Student: The target is a nuclear transport factor 2 family protein from Actinomycetes: MTTEALQSTAQDVEQIRRLTHDYAWAIDNFLLDDLVALFTEDAIFDMRGFGAPAESAGREAVRAAFSAMIDSLGGCVHLTMNHLVDVDGDTATGRVYCHAFVLNPDGSRAENLALYEDAYARTVDGWKFSSRVIKPLLAGAPASDT

The starting binder is an antibody Fv: VH: EVQLVESGGGLVQPGKSLKLSCEASGFSYGDGYSHWVRQAPGRGLESVAYISADGSTKKYADAVKGRFTVSRDNAKNLLFLQMNILKSEDTAMYYCARSQFNVLYWGQGTMVTVSS VL: DIQMTQSPSSLPASLGDRVTINCQASQDIENLLNWYQQKPGKAPKLLIYYAKFLVDGVPSRFSGSGSGRDSSFTISSLESEDIGSYYCQQSKDKFRTFGPGTKLEIK

The predicted pose of the binder on its target:
């Protein structure tokens, strides 16, 4: 592998990591247009692991899901971490832990731990999410047998 | 999987009290608000009450103010509706619901019949 | 409180018909409107959320549209399993309110 190829792969990883930071910044600051722009036209955003009624397919559905979520919150902070990225040419996959803090409308606080399972695609405007599947972690430990 | 199970319904005389319970499971995301919705036989759906995530904010339909009290025990994932001074107009199927993604998820309901 | 109205209240229809139900809110609710189907003796079932998006497993003959104060619900070709009552419900306010319902019946 040449020095130029190693540097190109490292640039891709850094750009994809930036994408996940831009996601957290956009949702935490209620920047809906910026948030939606991080997704490809046909992207999948899927929170059925948290009980969403369907996956959101395409930018229109993604926008509607984020708009409704933003309207329901008093505030939020998403801390994304432990990002593993695998680049394969013009596509990539990733896994991200997210610790989200939520301010409920009544002023009370809540928090969630999630695993984000991501796919990314290189576009003319840079790397974007082609999918993000959000799965809960440690949410309400199972009570069976215990 | 998200589940809600109501209990405590039954036949009760006017002026008496009844307490409904709702056990929630599988909820891991949402605004934390919980709701009671009722439906009188042959009639439409009517919100009765809600309670905020920590229980600090409550709201009631005008028809039940002063008679009904909503409460919750978050450690046990339980929601309650204390119904006092019951009237025949309160006869209905009572559903509990939780809000996630600005959408309500419902139980199967418990029937309350107020009759002499 | 946000008042919801719904028309028609009763809708006799034949199998294969295109059916449309209208819903109005007393104030702007954006796209925060849901449609429920209720079969006799059963709890309400969510069909459409955010005015137009189908819940998983809901047939594509169901659709919704609208924003602001006015919304509509359409069944493109009525099937016998679609008989029941339909309710719109706003989610803009934490105190959810419902339309009075539309009873869909075979003619």
């Amino acid at each position: 592998m040449t020095t130029e190829a190693l540097q190109s792969t490292a640039q891709d990883v850094e750009q994809i990591r930036r994408l996940t930071h831009d996601y957290a910044w956009a949702i935490d600051n209620f920047l809906l247009d910026d948030l939606v722009a991080l997704f490809t036209e046909d992207a999948i955003f899927d929170m059925r692991g948290f009980g969403a009624p369907a996956e959101s397919a395409g930018r229109e559905a993604v926008r509607a899901a984020f708009s409704a979520m933003i309207d329901s919150l008093g505030g939020c902070v998403h801390l994304t971490m432990n990002h593993l990225v695998d680049v394969d040419g013009d596509t990539a996959t990733g896994r991200v832990y997210c610790h989200a803090f939520v301010l409920n409308p009544d002023g009370s606080r809540a928090e969630n731990l999630a695993l984000y399972e991501d796919a990314y695609a290189r576009t003319v405007d840079g790397w974007k999410f082609s999918s993000r599947v959000i799965k809960p972690l440690l949410a309400g430990a199972p009570a069976s047998d215990t | 999987e998200v589940q809600l199970v109501e209990s405590g319904g039954g036949l009760v005389q006017p002026g008496k009290s009844l307490k409904l319970s709702c056990e929630a499971s599988g909820f891991s995301y949402g605004d934390g608000y919980s709701h009671w919705v009722r439906q009188a036989p042959g009639r439409g759906l009517e919100s009765v009450a809600y309670i905020s995530a920590d229980g600090s904010t409550k709201k009631y339909a005008d028809a039940v103010k002063g008679r009904f009290t909503v409460s919750r025990d978050n450690a046990k994932n339980l929601l309650f509706l204390q119904m006092n001074i019951l009237k025949s107009e309160d006869t209905a199927m009572y559903y509990c619901a939780r809000s996630q993604f600005n959408v309500l998820y419902w139980g199967q309901g418990t029937m309350v019949t107020v009759s002499s | 409180d946000i008042q919801m109205t719904q028309s028609p209240s009763s809708l006799p229809a034949s199998l294969g018909d295109r059916v449309t139900i209208n819903c109005q809110a007393s104030q702007d609710i954006e796209n925060l409107l849901n449609w429920y189907q209720q079969k006799p003796g059963k709890a309400p079932k969510l069909l459409i959320y955010y005015a137009k998006f189908l819940v998983d497993g809901v047939p594509s003959r169901f659709s919704g549209s609208g924003s602001g104060r006015d919304s509509s619900f359409t069944i493109s070709s009525l099937e016998s399993e679609d008989i029941g009552s339909y309710y719109c419900q706003q989610s803009k306010d934490k105190f959810r309110t419902f339309g009075p319902g539309t009873k869909l019946e075979i003619k």

Where do they meet?

Tutor: Binder residues carry HC or LC for heavy or light chain, numbered sequentially along each; unmarked residues are the target's. The HC meets the Met47–Ala52 and Asn104–Ser108 stretches, while the LC covers Pro53, Ala54 and a helix running from Glu60 toward Asp71. All structures and binding effects here are computational predictions, not measurements.

Student: Round one is HC D31T with LC Y50M. HC Asp31 grazes Ser72, Asn104 and Pro105; LC Tyr50 rests against Ala64 and Ala68. Does the binder hold on any differently?

Tutor: Not really; predicted binding is about the same, so neither edit stays. The threonine grazes only Asn104, and the methionine keeps Ala64, which suggests the ring is dispensable here.

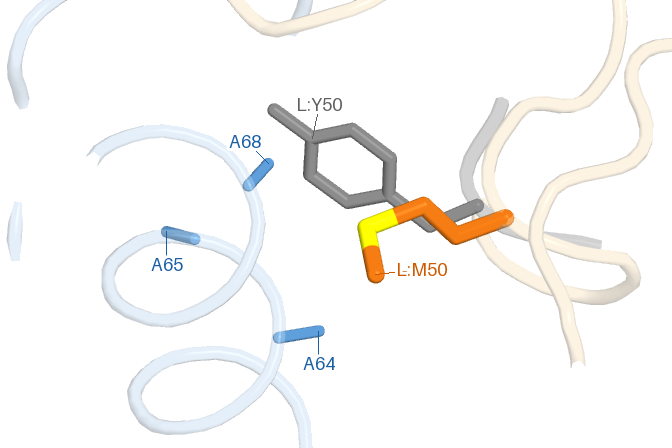
LC Y50M beside Ala64, Ala65 and Ala68, with the old side chain gray, the new one orange and target residues blue. In every panel, a dashed line is a polar contact in that particular model; some don't hold up in repeat predictions, and the text doesn't count them.

Student: What's the likely effect of HC Y33R and F101V? HC Tyr33 touches Pro105, and HC Phe101, in CDR-H3, lies against Met47, Phe50, Gly51 and Ala52.

Tutor: Likely a large loss, with no reliable pose to inspect. Both edits remove rings from largely nonpolar surfaces, so either could be responsible.

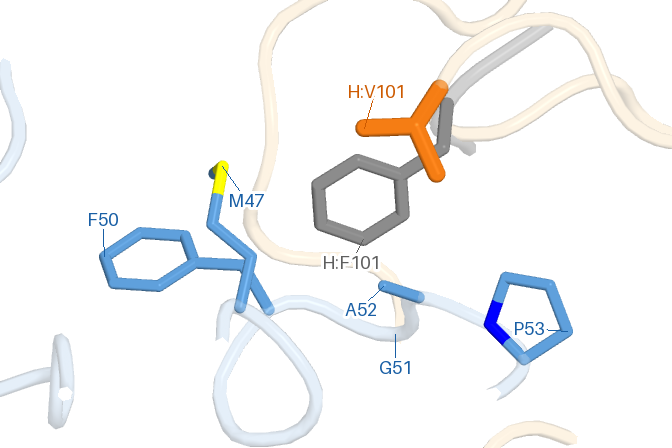
HC F101V with Met47 and Phe50 through Pro53.

Student: Are HC D54N and LC V55L neutral? HC Asp54 touches Ser108 and makes a backbone hydrogen bond to Asp106, despite their like charges. LC Val55 touches Pro53.

Tutor: Yes, neutral in the predictions, so the start remains the running best. The asparagine keeps that bond without the repulsion, and the leucine still meets Pro53. But LC Asp56 loses its backbone bond to Pro53, perhaps offsetting a gain.

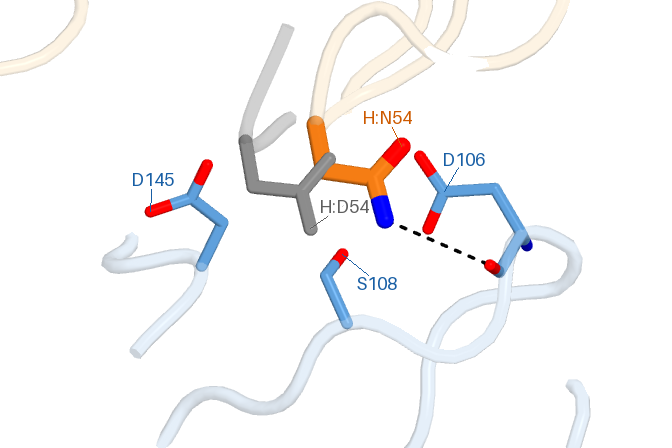
HC D54N with Asp106, Ser108 and Asp145.

Student: Suppose we swap in HC S52F, D54G and Q100R with LC F53Y. HC Ser52 and HC Asp54 bond to Asp106, HC Gln100 brushes Phe50 and Gly51, and LC Phe53 covers Glu60, Ala61 and Ala64. Does the hold change?

Tutor: Yes, it is predicted to weaken greatly, and the pose is too uncertain to read. Replacing a small hydrogen-bonding serine with a bulky ring is one possible cause.

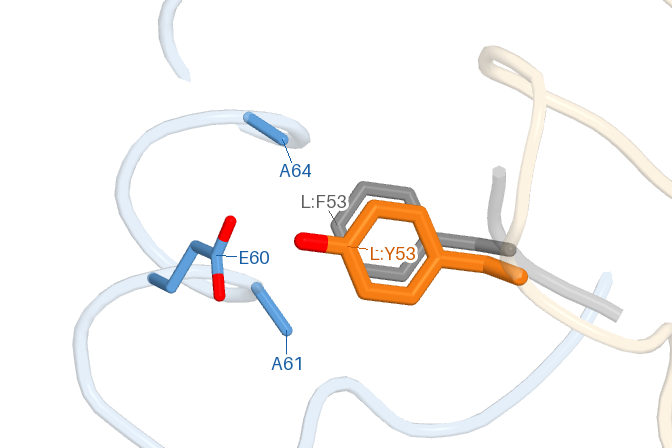
LC F53Y with Glu60, Ala61 and Ala64.

Student: What should we expect from HC D54N with LC V55A? Again, the old residues sit by Asp106 and Pro53, respectively.

Tutor: Likely a gain, and this becomes the running best. HC Asn54 nestles against Asp106 and Ser108, while LC Ala55 only skims Pro53 and Ala54. Round three differs only in having leucine there, so the smaller residue seems preferable, perhaps letting the loop settle. Charge relief may help too, but it isn't tested alone.

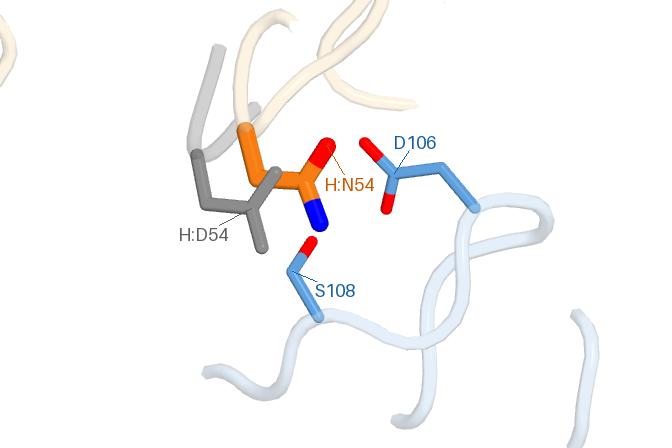
HC D54N with Asp106 and Ser108.

Student: Is HC N102T with LC A55E neutral? HC Asn102 just reaches Ala68, and LC Ala55 skims Pro53 and Ala54.

Tutor: No, it's predicted to be very detrimental, and no dependable pose emerges. A long, charged glutamate may fit poorly beside those nonpolar residues, though the threonine could also hurt.

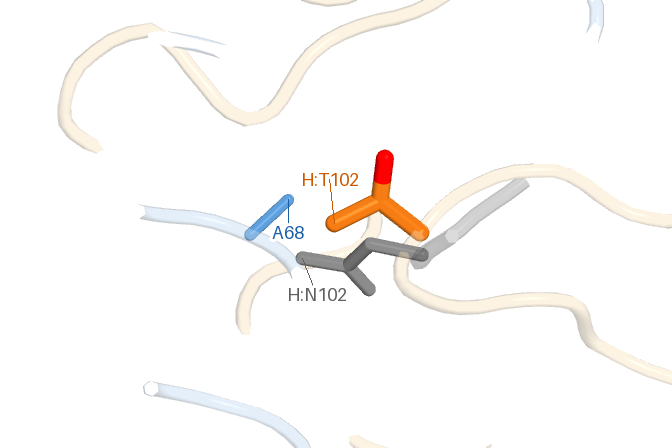
HC N102T near Ala68, laid onto the earlier design's pose.

Student: Next come HC N54E, S56R and Y105N with LC A55V. HC Asn54 bonds to Asp106, HC Ser56 grazes it, HC Tyr105 bonds to the Gly51 backbone, and LC Ala55 skims Pro53. Does it hold differently?

Tutor: Yes, it loses hold in the model. The arginine bonds to the Asp106 backbone and the valine meets Pro53, but HC Asn105 has no lasting contact. Losing the Gly51 bond and returning an acid near Asp106 may outweigh the additions.

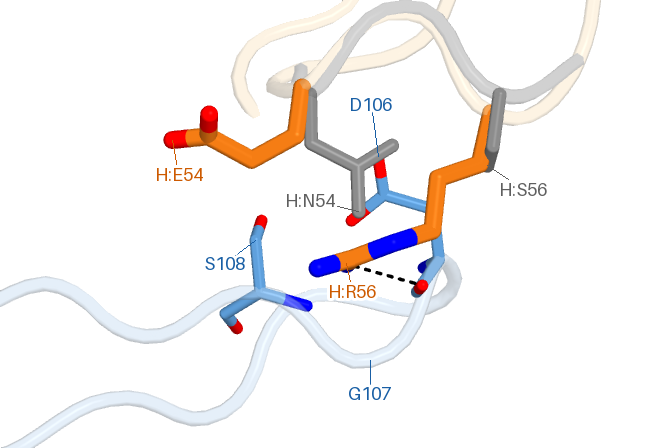
HC N54E and S56R with Asp106, Gly107 and Ser108.

Student: What's the likely effect of HC F27G and LC Y49N? HC Phe27 has no consistent contact; the framework residue LC Tyr49 lies over Pro53 and Ala54.

Tutor: Likely a large loss. The asparagine retains only Pro53, and the glycine stays out of contact. Thinner coverage may matter, or glycine may loosen CDR-H1.

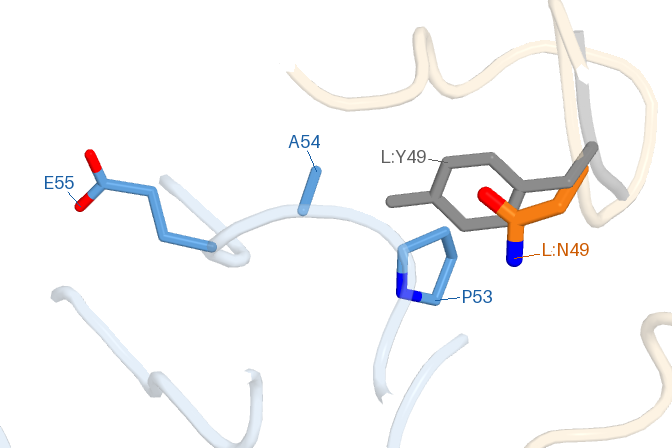
LC Y49N with Pro53, Ala54 and Glu55.

Student: Is LC L32R neutral? That CDR-L1 leucine makes no regular contact with the target.

Tutor: No, it's predicted to be beneficial and joins the running best. The arginine forms a salt bridge with Asp71, and HC Phe101 adds contact with Pro53 and Ala68. This lone edit earns the credit, probably because a long, positive side chain reaches an acid that leucine cannot use.

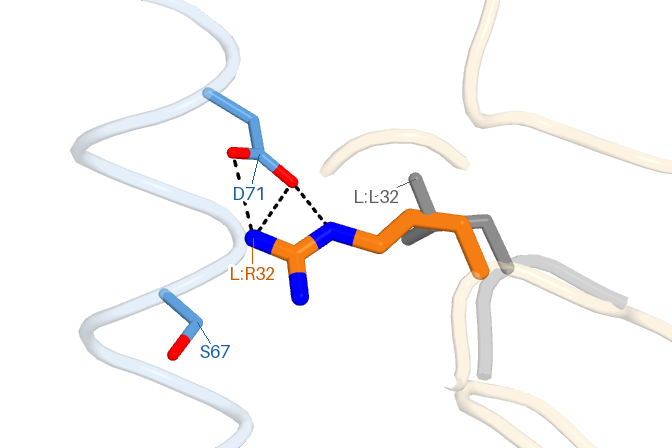
LC L32R with Ser67 and Asp71.

Student: HC Ser34 also lacks a stable contact. If we swap in HC S34M, does the hold change?

Tutor: Not really; the prediction is much as before, and serine stays. The methionine doesn't engage the target either, and new contacts elsewhere, including HC Val103 with Pro53, bring no evident benefit.

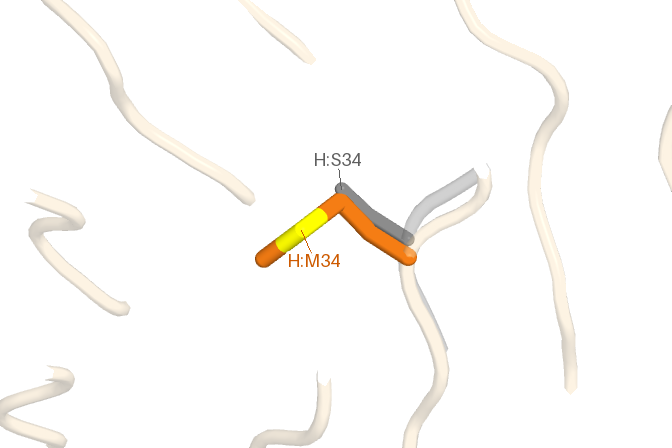
HC S34M, with no target residue close enough to draw.

Student: What about HC G32S, A53L, N54S and F101R? HC Gly32 and HC Ala53 adjoin Asn104, HC Ala53 and HC Asn54 bond to Asp106, and HC Phe101 sits among Met47, Phe50, Ala68 and Met69.

Tutor: Likely a severe loss, without a trustworthy pose. Arginine would bring charge into a greasy patch, although the other edits might disturb the fit around Asp106.

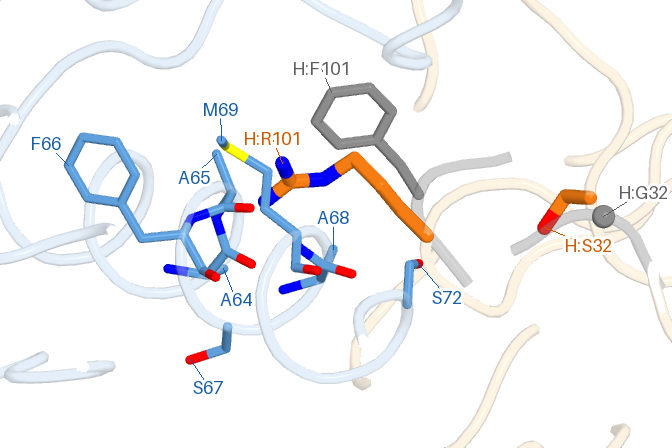
HC F101R and G32S with Ala64 through Met69 and Ser72, laid onto the earlier design's pose.

Student: Are HC S52F and F101Y neutral? The serine bonds to Asp106, and the phenylalanine occupies that greasy patch.

Tutor: No, predicted binding drops sharply. HC Phe52 touches Asn104 and Asp106 without the hydrogen bond, HC Tyr101 keeps only Met47 and Ala52, and HC Tyr33 leaves Pro105. Extra bulk at either position may shift the chain.

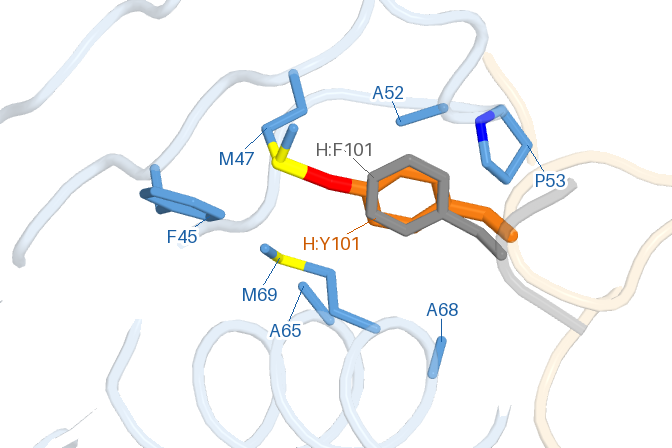
HC F101Y with Phe45, Met47, Ala52, Pro53, Ala68 and Met69.

Student: Now take HC D31N, S99D, F101L and N102L. HC Asp31 currently touches Ser72 and Pro105, HC Ser99 has no firm contact, HC Phe101 fills the patch, and HC Asn102 bonds to Asp71. Any difference in hold?

Tutor: Yes, it's predicted to hold on better, and all these edits enter the running best. HC Leu101 meets Met47, Ala52 and Met69, HC Leu102 rests on Ala68, and LC Arg32 adds a hydrogen bond to Ser67. HC Asn31 merely brushes Asn104, and HC Asp99 stays clear. The leucines plausibly suit this nonpolar surface, but no edit is isolated.

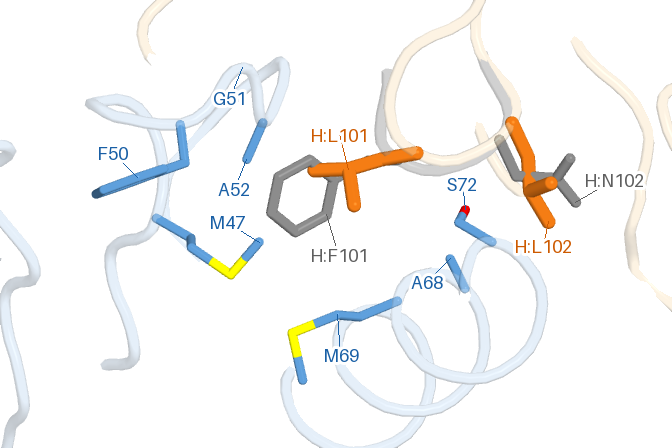
HC F101L and N102L with Met47, Phe50, Ala52, Ala68 and Met69.

Student: What's the likely effect of HC Q100I and LC F95W? HC Gln100 now bonds to the Phe50 backbone; LC Phe95 has no persistent contact.

Tutor: Likely no real change, so neither is kept. The isoleucine trades that bond for contact with Gly51, perhaps an even exchange, and the tryptophan doesn't engage.

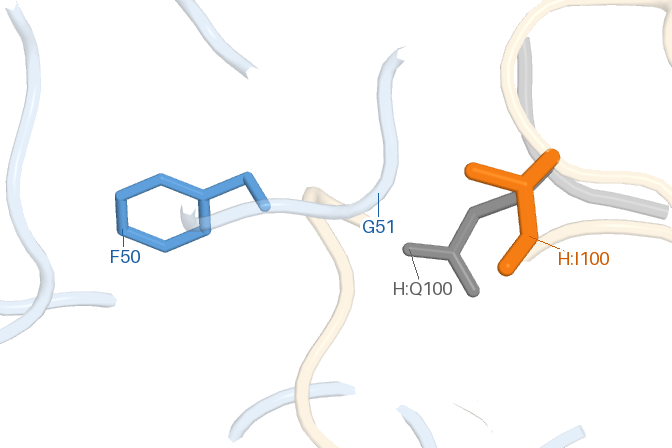
HC Q100I with Phe50 and Gly51.

Student: Is HC S52D with LC Y50M, A55V and D56Y neutral? HC Ser52 bonds to Asp106, LC Tyr50 covers Ala64 and Ala68, LC Ala55 skims Pro53, and LC Asp56 forms a salt bridge with Arg48.

Tutor: No, it's computed to be highly detrimental. HC Asp52 puts like charge beside Asp106, and LC Tyr56 forfeits the salt bridge. The methionine keeps only Ala64, while the valine touches Pro53. The charge changes are the likeliest culprits, especially as round one tolerates that methionine.

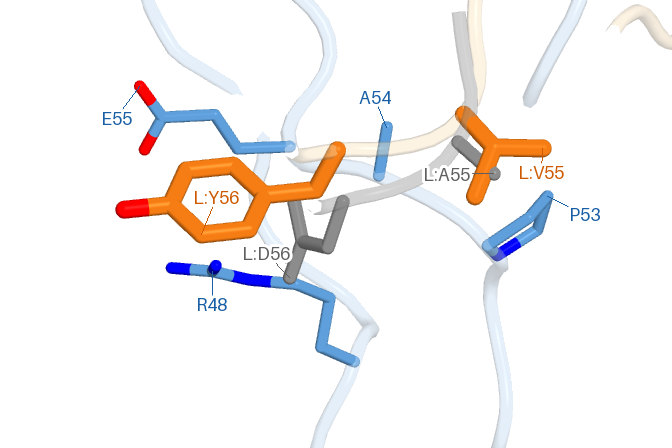
LC D56Y and A55V with Arg48, Pro53, Ala54 and Glu55.

Student: Suppose we swap in HC Y29K, N31L and L101T with LC Y50W. HC Tyr29 touches Phe50, HC Asn31 brushes Asn104, HC Leu101 spans Met47, Ala52 and Met69, and LC Tyr50 covers Ala64 and Ala68. Does it hold differently?

Tutor: Yes, the modelled hold weakens. The lysine meets Ala143 instead of Phe50, and the threonine retains only Met69. HC Leu31 reaches Val102 and Ala110, and the tryptophan adds Ala65, apparently too little to repay the lost hydrophobic contacts.

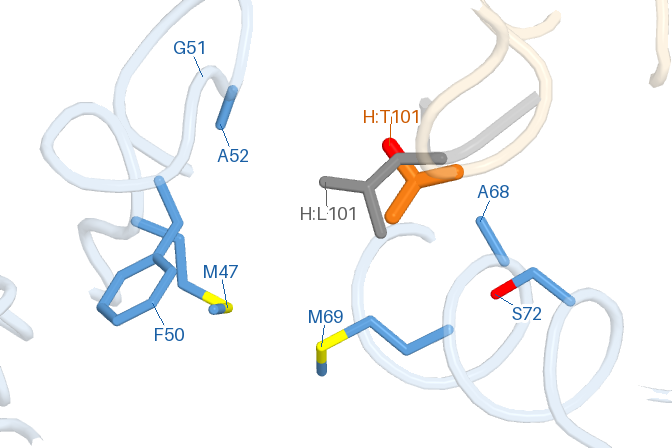
HC L101T with Met47, Phe50, Ala52, Ala68 and Met69.

Student: Which design is best overall?

Tutor: The one from round thirteen, carrying HC D31N, D54N, S99D, F101L and N102L with LC L32R and V55A. It has a confidently modelled interface and is predicted to bind far better than the start: VH: EVQLVESGGGLVQPGKSLKLSCEASGFSYGNGYSHWVRQAPGRGLESVAYISANGSTKKYADAVKGRFTVSRDNAKNLLFLQMNILKSEDTAMYYCARDQLLVLYWGQGTMVTVSS VL: DIQMTQSPSSLPASLGDRVTINCQASQDIENRLNWYQQKPGKAPKLLIYYAKFLADGVPSRFSGSGSGRDSSFTISSLESEDIGSYYCQQSKDKFRTFGPGTKLEIK

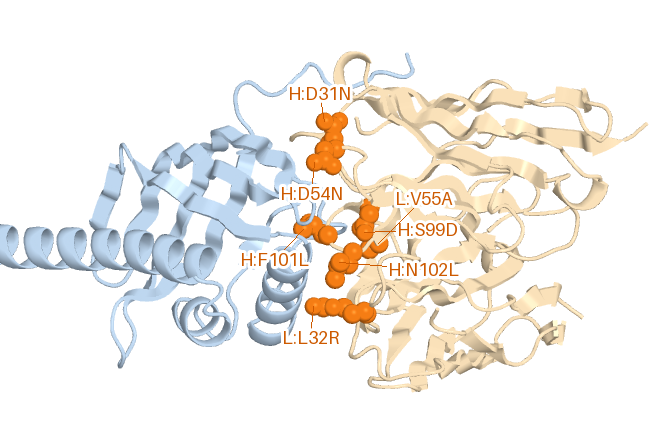
The final complex, target pale blue and binder pale orange, with side chains that differ from the start as orange spheres.

Student: So what does this target want from a binder?

Tutor: The predictions favor hydrophobic side chains in the middle: HC Leu101 against Met47 and Met69, and HC Leu102 on Ala68. Around them, they favor rings, with HC Tyr29 on Phe50, HC Tyr33 on Pro105, HC Tyr105 bonding to Gly51, LC Tyr49 over Pro53 and LC Phe53 along the helix. Opposite charges pair LC Arg32 with Asp71, LC Lys52 with Glu60, and LC Asp56 with Arg48. Small or neutral polar residues suit HC 52 through 54 beside Asp106, and alanine suits LC 55.

The evidence is cleanest for LC Arg32, and for alanine over leucine at LC 55. Judging from combined edits, the predictions disfavor acids near Asp106, bulk at HC 52, polar or undersized residues at HC 101, and giving up the Arg48 salt bridge.